Biochemist: Our target is the protease inhibitor Inh from Burkholderiaceae, possibly just one domain of it: MKILKSIPLGCALIVFSHSVGAFSHSFNGEWDWRDAPISRTFSVDLKQHGRKLRGQYCAVAQNGNRVDCDDEENSNIEGDIDAAGQSATVSFSSFFGAKNGKAKIKMSDGRLIWHIIKNPTGGEFYAPSDAILDRH

The starting binder is a nanobody: QVQLQESGGGLVQPGGSLRLSCAASGFESNVVSMSWVRQAPGEGREWVSSINIIIDSTYYADSVKGRFTIARDNVKNTLYLLMDSLKSDDTAVYYCARFAYVDFRYKVSWGQGTQVTVSS

Predicted complex (target, then binder):
């Protein structure tokens, strides 16, 4: 079905010319830190709804001895995409009780850039300070 | 599909002992480690102990070192946690977890948990 046909009202053209460009840089999907150090992995699954971003990470350290992950669809990442649509500031918690972490997530050249602004506290966490993730 | 079933929990006095078991059914390749993780009410998960199958090593949280022993029986496909000198702080639901590594991702399987209560 062609969306352009359903909106001959002029306003549809404006919406499509701007909306399509913005939505093509969606954060949605599964993201993997492919260049992780040999003892670590980090993956992030993100769902975008409007400006809202929710997700879940899986962070592993010490050759699999520390697995900061969950097997249910329990979000541990939540935040808002910035007005320019290329970055988001998120709050996150670990699955090991650390809470109130803050991170910046940026889209650059089809890759997801993760950077911790504020370490979560009150427990252990194994998310890296910095990672560049590729779409899975 | 792998199913993990814990058993051996119960009510014990401080200073007492328990042996937890985690029986795995079904087949799964690419397993790299198994762990015991516990969760007390209103708290996050706390890692307790792991066995890394790839490098054949055991690991313990500082809070349980010298009191708990993790062991695996490959013939029975069963993971154990031998818990000695139990304290009230050890009260929690204990979960068995099994970790496989496939295509740049860890996949975790959790058991249903077994309650350990150390009476004060």
């Amino acid at each position: 079905m062609k969306i352009l046909k359903s909106i001959p009202l002029g306003c549809a053209l404006i919406v499509f010319s701007h909306s399509v460009g913005a939505f093509s840089h969606s954060f949605n999907g599964e993201w993997d830190w492919r260049d992780a150090p040999i003892s670590r992995t980090f993956s992030v699954d993100l769902k975008q709804h409007g400006r809202k971003l929710r997700g879940q990470y899986c962070a592993v350290a010490q050759n699999g001895n520390r697995v900061d992950c969950d097997d249910e669809e329990n979000s541990n990442i939540e935040g808002d995409i910035d007005a320019a649509g290329q970055s988001a500031t998120v709050s996150f918690s670990s699955f090991f009780g650390a809470k109130n972490g803050k991170a910046k997530i940026k889209m650059s050249d089809g890759r997801l850039i993760w950077h911790i602004i504020k370490n979560p506290t009150g427990g252990e966490f194994y998310a890296p300070s910095d990672a560049i993730l590729d779409r899975h | 599909q792998v199913q993990l079933q814990e058993s051996g929990g119960g009510l014990v006095q401080p200073g007492g002992s328990l042996r937890l078991s985690c029986a795995a059914s079904g087949f799964e390749s690419n397993v790299v480690s198994m762990s015991w993780v516990r969760q007390a009410p209103g708290e996050g998960r706390e890692w307790v102990s792991s066995i890394n199958i790839i490098i054949d090593s055991t690991y313990y949280a500082d809070s349980v070192k010298g009191r708990f022993t993790i062991a695996r029986d490959n013939v029975k496909n069963t993971l154990y946690l031998l818990m000695d000198s139990l304290k009230s702080d050890d009260t929690a639901v204990y979960y068995c977890a099994r970790f496989a590594y496939v295509d740049f991702r860890y996949k975790v399987s959790w058991g249903q948990g077994t309650q350990v209560t150390v009476s004060s």

How does it sit?

Structural biologist: Numbering each chain sequentially, rather than by an antibody scheme, CDR1 and CDR2 meet target residues Asn63 to Asn65. In CDR3, Phe99, Tyr106 and Val108 lie against a surface that includes the target's Val60, Val67 and Asp70, while Arg105 pairs with target Asp32 and Asp45. Framework residues Arg45, Trp47 and Trp110 also make contact. All structures and binding outcomes here come from computation, not experiment.

Biochemist: With that design as the reference, what does p.Arg105Asn in CDR3 do?

Structural biologist: It gives a large predicted loss. Arginine forms salt bridges with target Asp32 and Asp45 and rests against Glu30. With asparagine, the nanobody cannot be placed reliably, probably because a short, neutral side chain cannot replace those charge pairs.

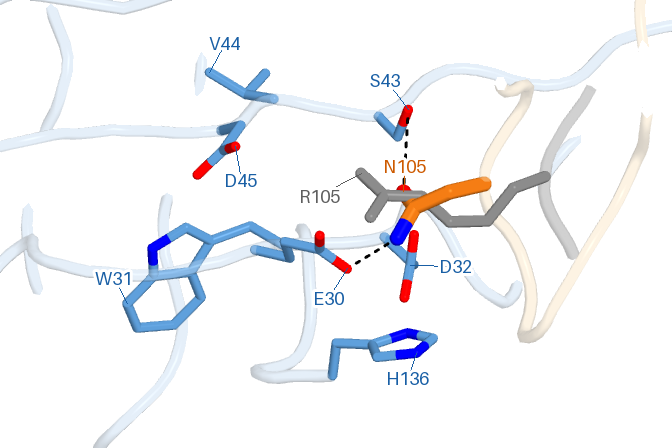
Substitution p.Arg105Asn, with the old side chain gray, the new one orange and target residues, including Glu30, Asp32 and Asp45, blue. Each close-up shows one of several predicted models, with close polar atoms joined by dashes; the text goes by what most predictions agree on, which may be fewer bonds.

Biochemist: And next door, p.Phe104Gly?

Structural biologist: Computed binding goes up, and this candidate becomes the reference. Neither residue touches the target consistently, so direct contacts don't explain the gain. Glycine may let CDR3 adopt a more suitable backbone shape.

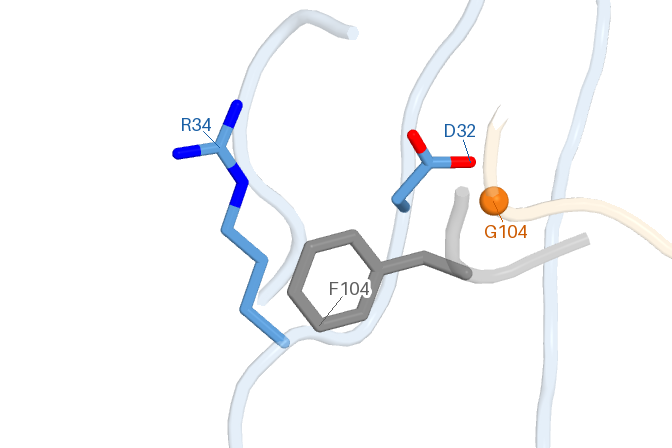
Substitution p.Phe104Gly, with target Asp32 and Arg34.

Biochemist: What about p.Asp103Ser, also in CDR3?

Structural biologist: It is predicted to be tolerated, with no real change, so the reference stays. Aspartate hydrogen-bonds to target His136, which serine only grazes. Binder Tyr106 picks up contact with target Gly64.

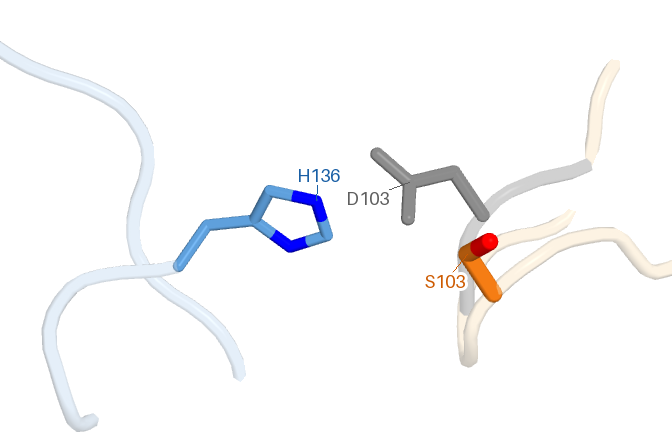
Substitution p.Asp103Ser, with target His136.

Biochemist: And p.Asp103Phe?

Structural biologist: Predicted affinity is about level, and aspartate is kept. Phenylalanine also gives up the hydrogen bond and hardly reaches target His136. Since both small and bulky replacements are accommodated, that bond seems to contribute little.

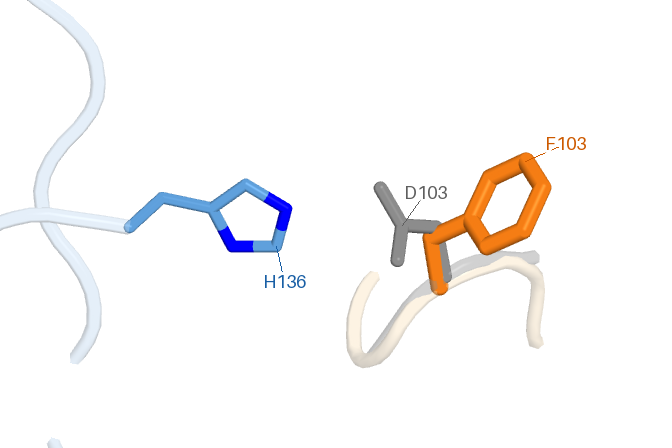
Substitution p.Asp103Phe, with target His136.

Biochemist: How does p.Arg105Thr fare?

Structural biologist: It is predicted to be severely damaging. In this reference, arginine forms salt bridges with target Glu30, Asp32 and Asp45, hydrogen-bonds to the Trp31 backbone and leans on His136. Threonine yields no dependable binding arrangement, suggesting again that this acidic patch needs reach and positive charge.

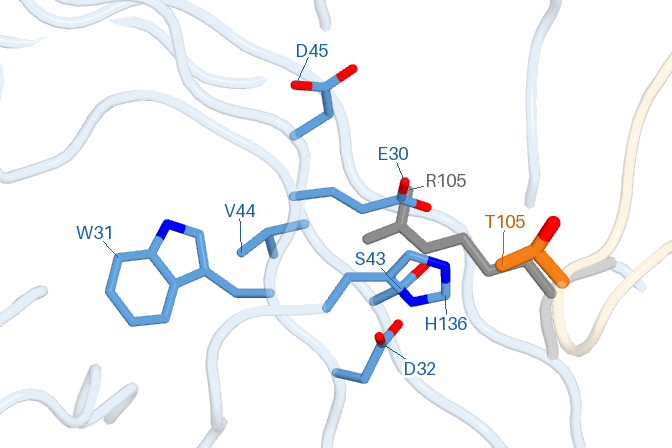
Substitution p.Arg105Thr, with target residues including Glu30, Trp31, Asp32 and Asp45.

Biochemist: What happens in CDR1 with p.Ser33Phe?

Structural biologist: Computed binding goes down, so serine stays. Its hydrogen bond to the backbone of target Gly64 gives way to ring contacts with Asn65 and Val67, and the nanobody shifts. Binder Val37 and Arg45 leave target Phe96 for Phe95 and Asn74, respectively, and binder Trp47 trades target Arg66 for Phe95. The ring appears too bulky for the original fit.

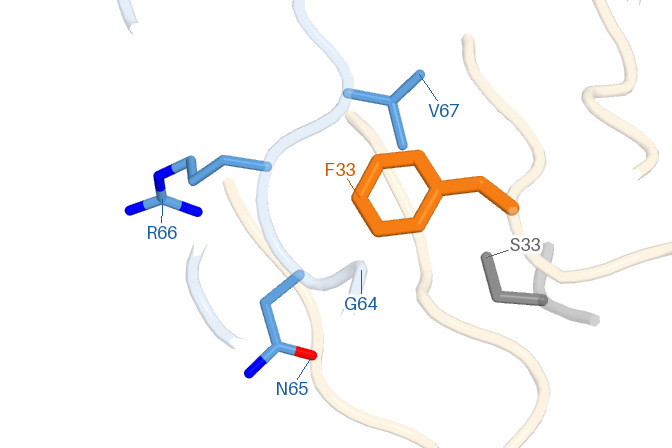
Substitution p.Ser33Phe, with target Gly64, Asn65, Arg66 and Val67.

Biochemist: And p.Ser50Tyr in CDR2?

Structural biologist: That is predicted to weaken binding and is set aside. Serine hydrogen-bonds to the backbone of target Asn65. Tyrosine still bonds to that residue and lies against it, but the backbone bond is gone. A small hydroxyl side chain probably fits better so near the target's main chain.

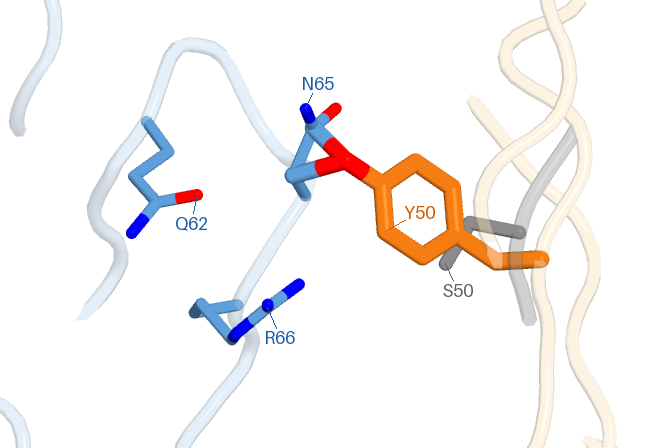
Substitution p.Ser50Tyr, with target Gln62, Asn65 and Arg66.

Biochemist: Back in CDR3, what does p.Tyr106Ala do?

Structural biologist: Predicted affinity increases greatly, making this the new reference. Tyrosine presses against target Thr41 and Val60, whereas alanine only brushes them and Cys58. Binder Phe99 now reaches target Val60, and the backbones of binder Arg45 and Trp47 gain hydrogen bonds to the target's Phe96 backbone and Glu124, respectively. Arg45 does lose its salt bridge to target Asp70. My inference is that the ring keeps the surrounding surfaces from settling together.

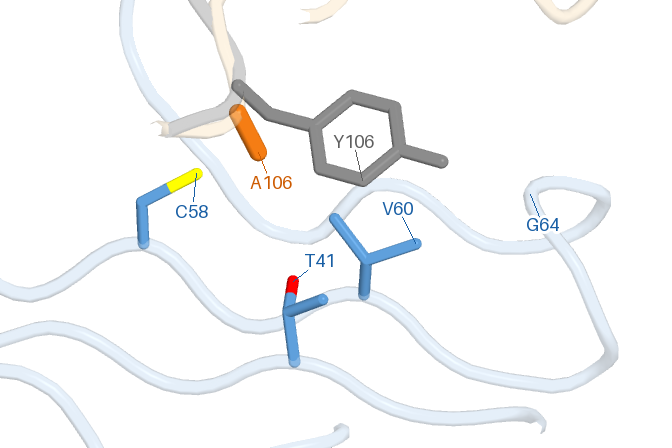
Substitution p.Tyr106Ala, with target Thr41, Cys58, Val60 and Gly64.

Biochemist: What about p.Tyr59Thr in CDR2?

Structural biologist: Computed binding holds steady, and the reference is unchanged. Threonine loses most of tyrosine's contact with target Asn65, while binder Asn52 gains a hydrogen bond to that residue, which may compensate.

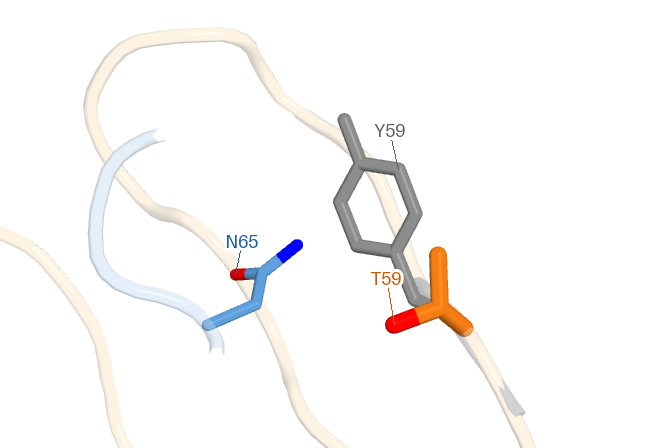
Substitution p.Tyr59Thr, with target Asn65.

Biochemist: How does p.Val108Lys in CDR3 come out?

Structural biologist: As a large predicted loss, so valine remains. It nestles against target Val67, Cys69, Asp70 and Asp71, whereas the lysine candidate has no convincing placement. The aspartates might seem to invite a positive charge, but the site apparently needs something compact and nonpolar.

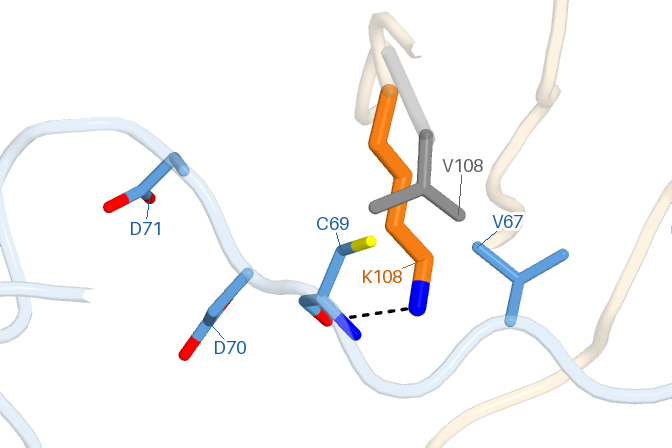
Substitution p.Val108Lys, with target Val67, Cys69, Asp70 and Asp71.

Biochemist: And p.Arg105Ile?

Structural biologist: Predicted affinity decreases sharply, and the reference stands. Isoleucine keeps contact with target His136 but loses the salt bridges and the bond to the Trp31 backbone. Binder Trp47 also loses its bond to target Glu124. Hydrophobic bulk seems a poor substitute for charge here.

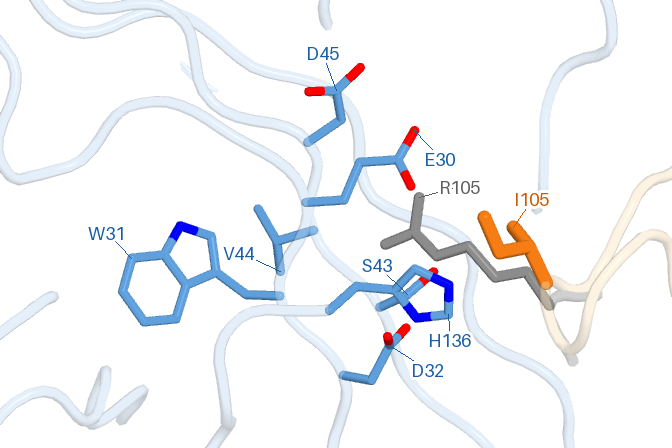
Substitution p.Arg105Ile, with target residues including Glu30, Asp32, Asp45 and His136.

Biochemist: What does p.Phe99Leu in CDR3 do?

Structural biologist: It is predicted to be advantageous and joins the reference. Leucine touches the same target residues as phenylalanine, Val60, Gly64 and Val67, and binder Tyr101 gains a hydrogen bond to target Thr41. A somewhat smaller hydrophobic side chain may cover this patch while letting the loop sit better.

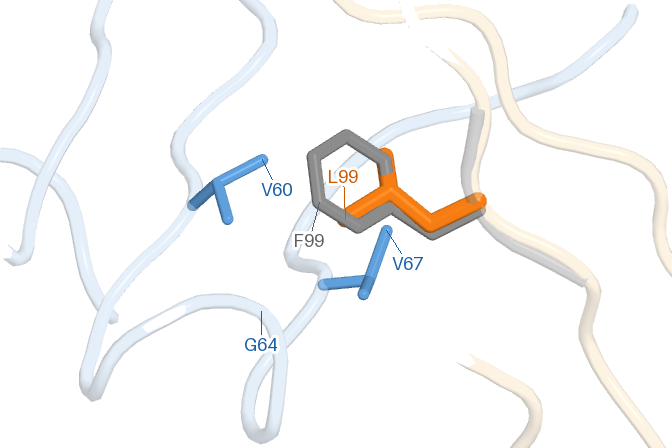
Substitution p.Phe99Leu, with target Val60, Gly64 and Val67.

Biochemist: And p.Glu28Thr in CDR1?

Structural biologist: The predicted effect is neutral, and it isn't carried forward. That fits a position where neither side chain makes lasting contact with the target.

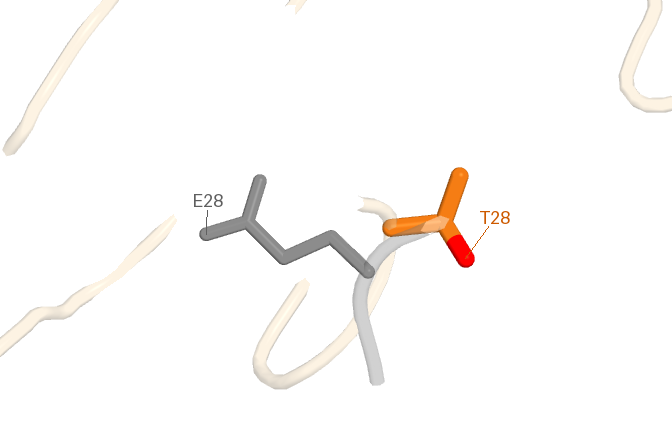
Substitution p.Glu28Thr, with no target residue near enough to draw.

Biochemist: What about p.Arg105Ser?

Structural biologist: It is predicted to weaken binding, so arginine stays. A hydrogen bond to target Glu30 replaces arginine's whole network, and binder Leu99 loses contact with target Gly64. That bond may explain why the loss is milder than with the other replacements here, although the reference also differs.

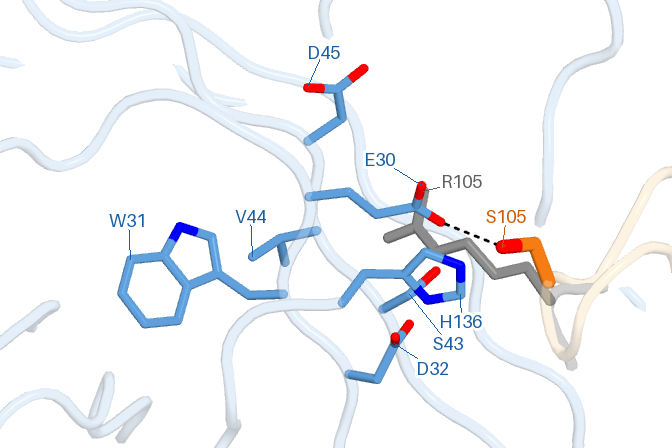
Substitution p.Arg105Ser, with target residues including Glu30, Asp32 and Asp45.

Biochemist: How does p.Leu99Thr fare?

Structural biologist: Computed binding goes down, and leucine is retained. Threonine still touches target Val67 but no longer Val60 or Gly64. It is probably too short and polar for a patch that both leucine and phenylalanine span.

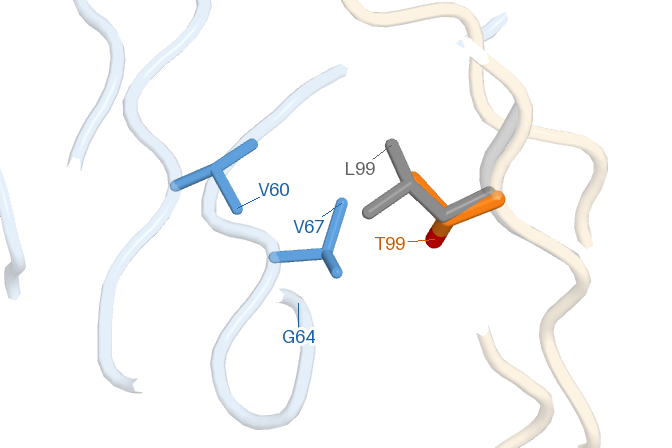
Substitution p.Leu99Thr, with target Val60, Gly64 and Val67.

Biochemist: Which candidate ranks highest overall?

Structural biologist: The one combining p.Phe99Leu, p.Phe104Gly and p.Tyr106Ala, with a large predicted gain over the start and a confidently modelled interface. Its sequence is: QVQLQESGGGLVQPGGSLRLSCAASGFESNVVSMSWVRQAPGEGREWVSSINIIIDSTYYADSVKGRFTIARDNVKNTLYLLMDSLKSDDTAVYYCARLAYVDGRAKVSWGQGTQVTVSS

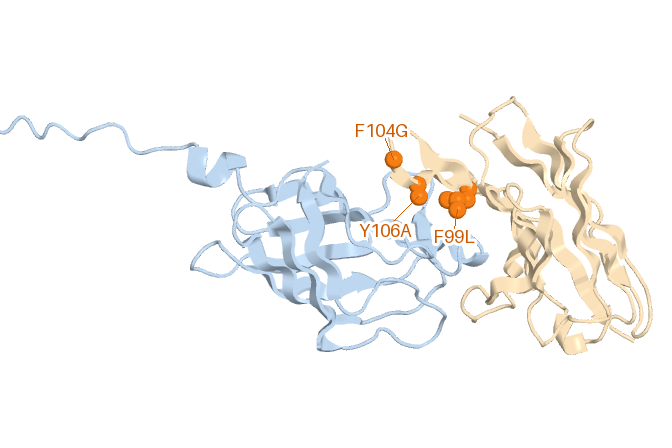
The whole final complex, with the target pale blue, the binder pale orange and side chains that differ from the start as orange spheres.

Biochemist: So what does this target want from a binder?

Structural biologist: The predictions favor arginine at binder position 105, reaching the target's acidic Glu30, Asp32 and Asp45. They favor well-sized nonpolar side chains around target Val67: leucine at binder position 99 and valine at 108. In the binder, serines at 33 and 50 suit the target backbone at Gly64 and Asn65, while alanine at 106 and glycine at 104 are preferred to aromatic rings. Framework Val37, Arg45 and Trp110 gather around target Phe96, though no substitution tests them.

Binder positions 28, 59 and 103 look permissive for the replacements tried. The predictions argue against removing the charge at 105, placing lysine at 108, shrinking 99 to threonine, or crowding 33, 50 and 106 with aromatic side chains.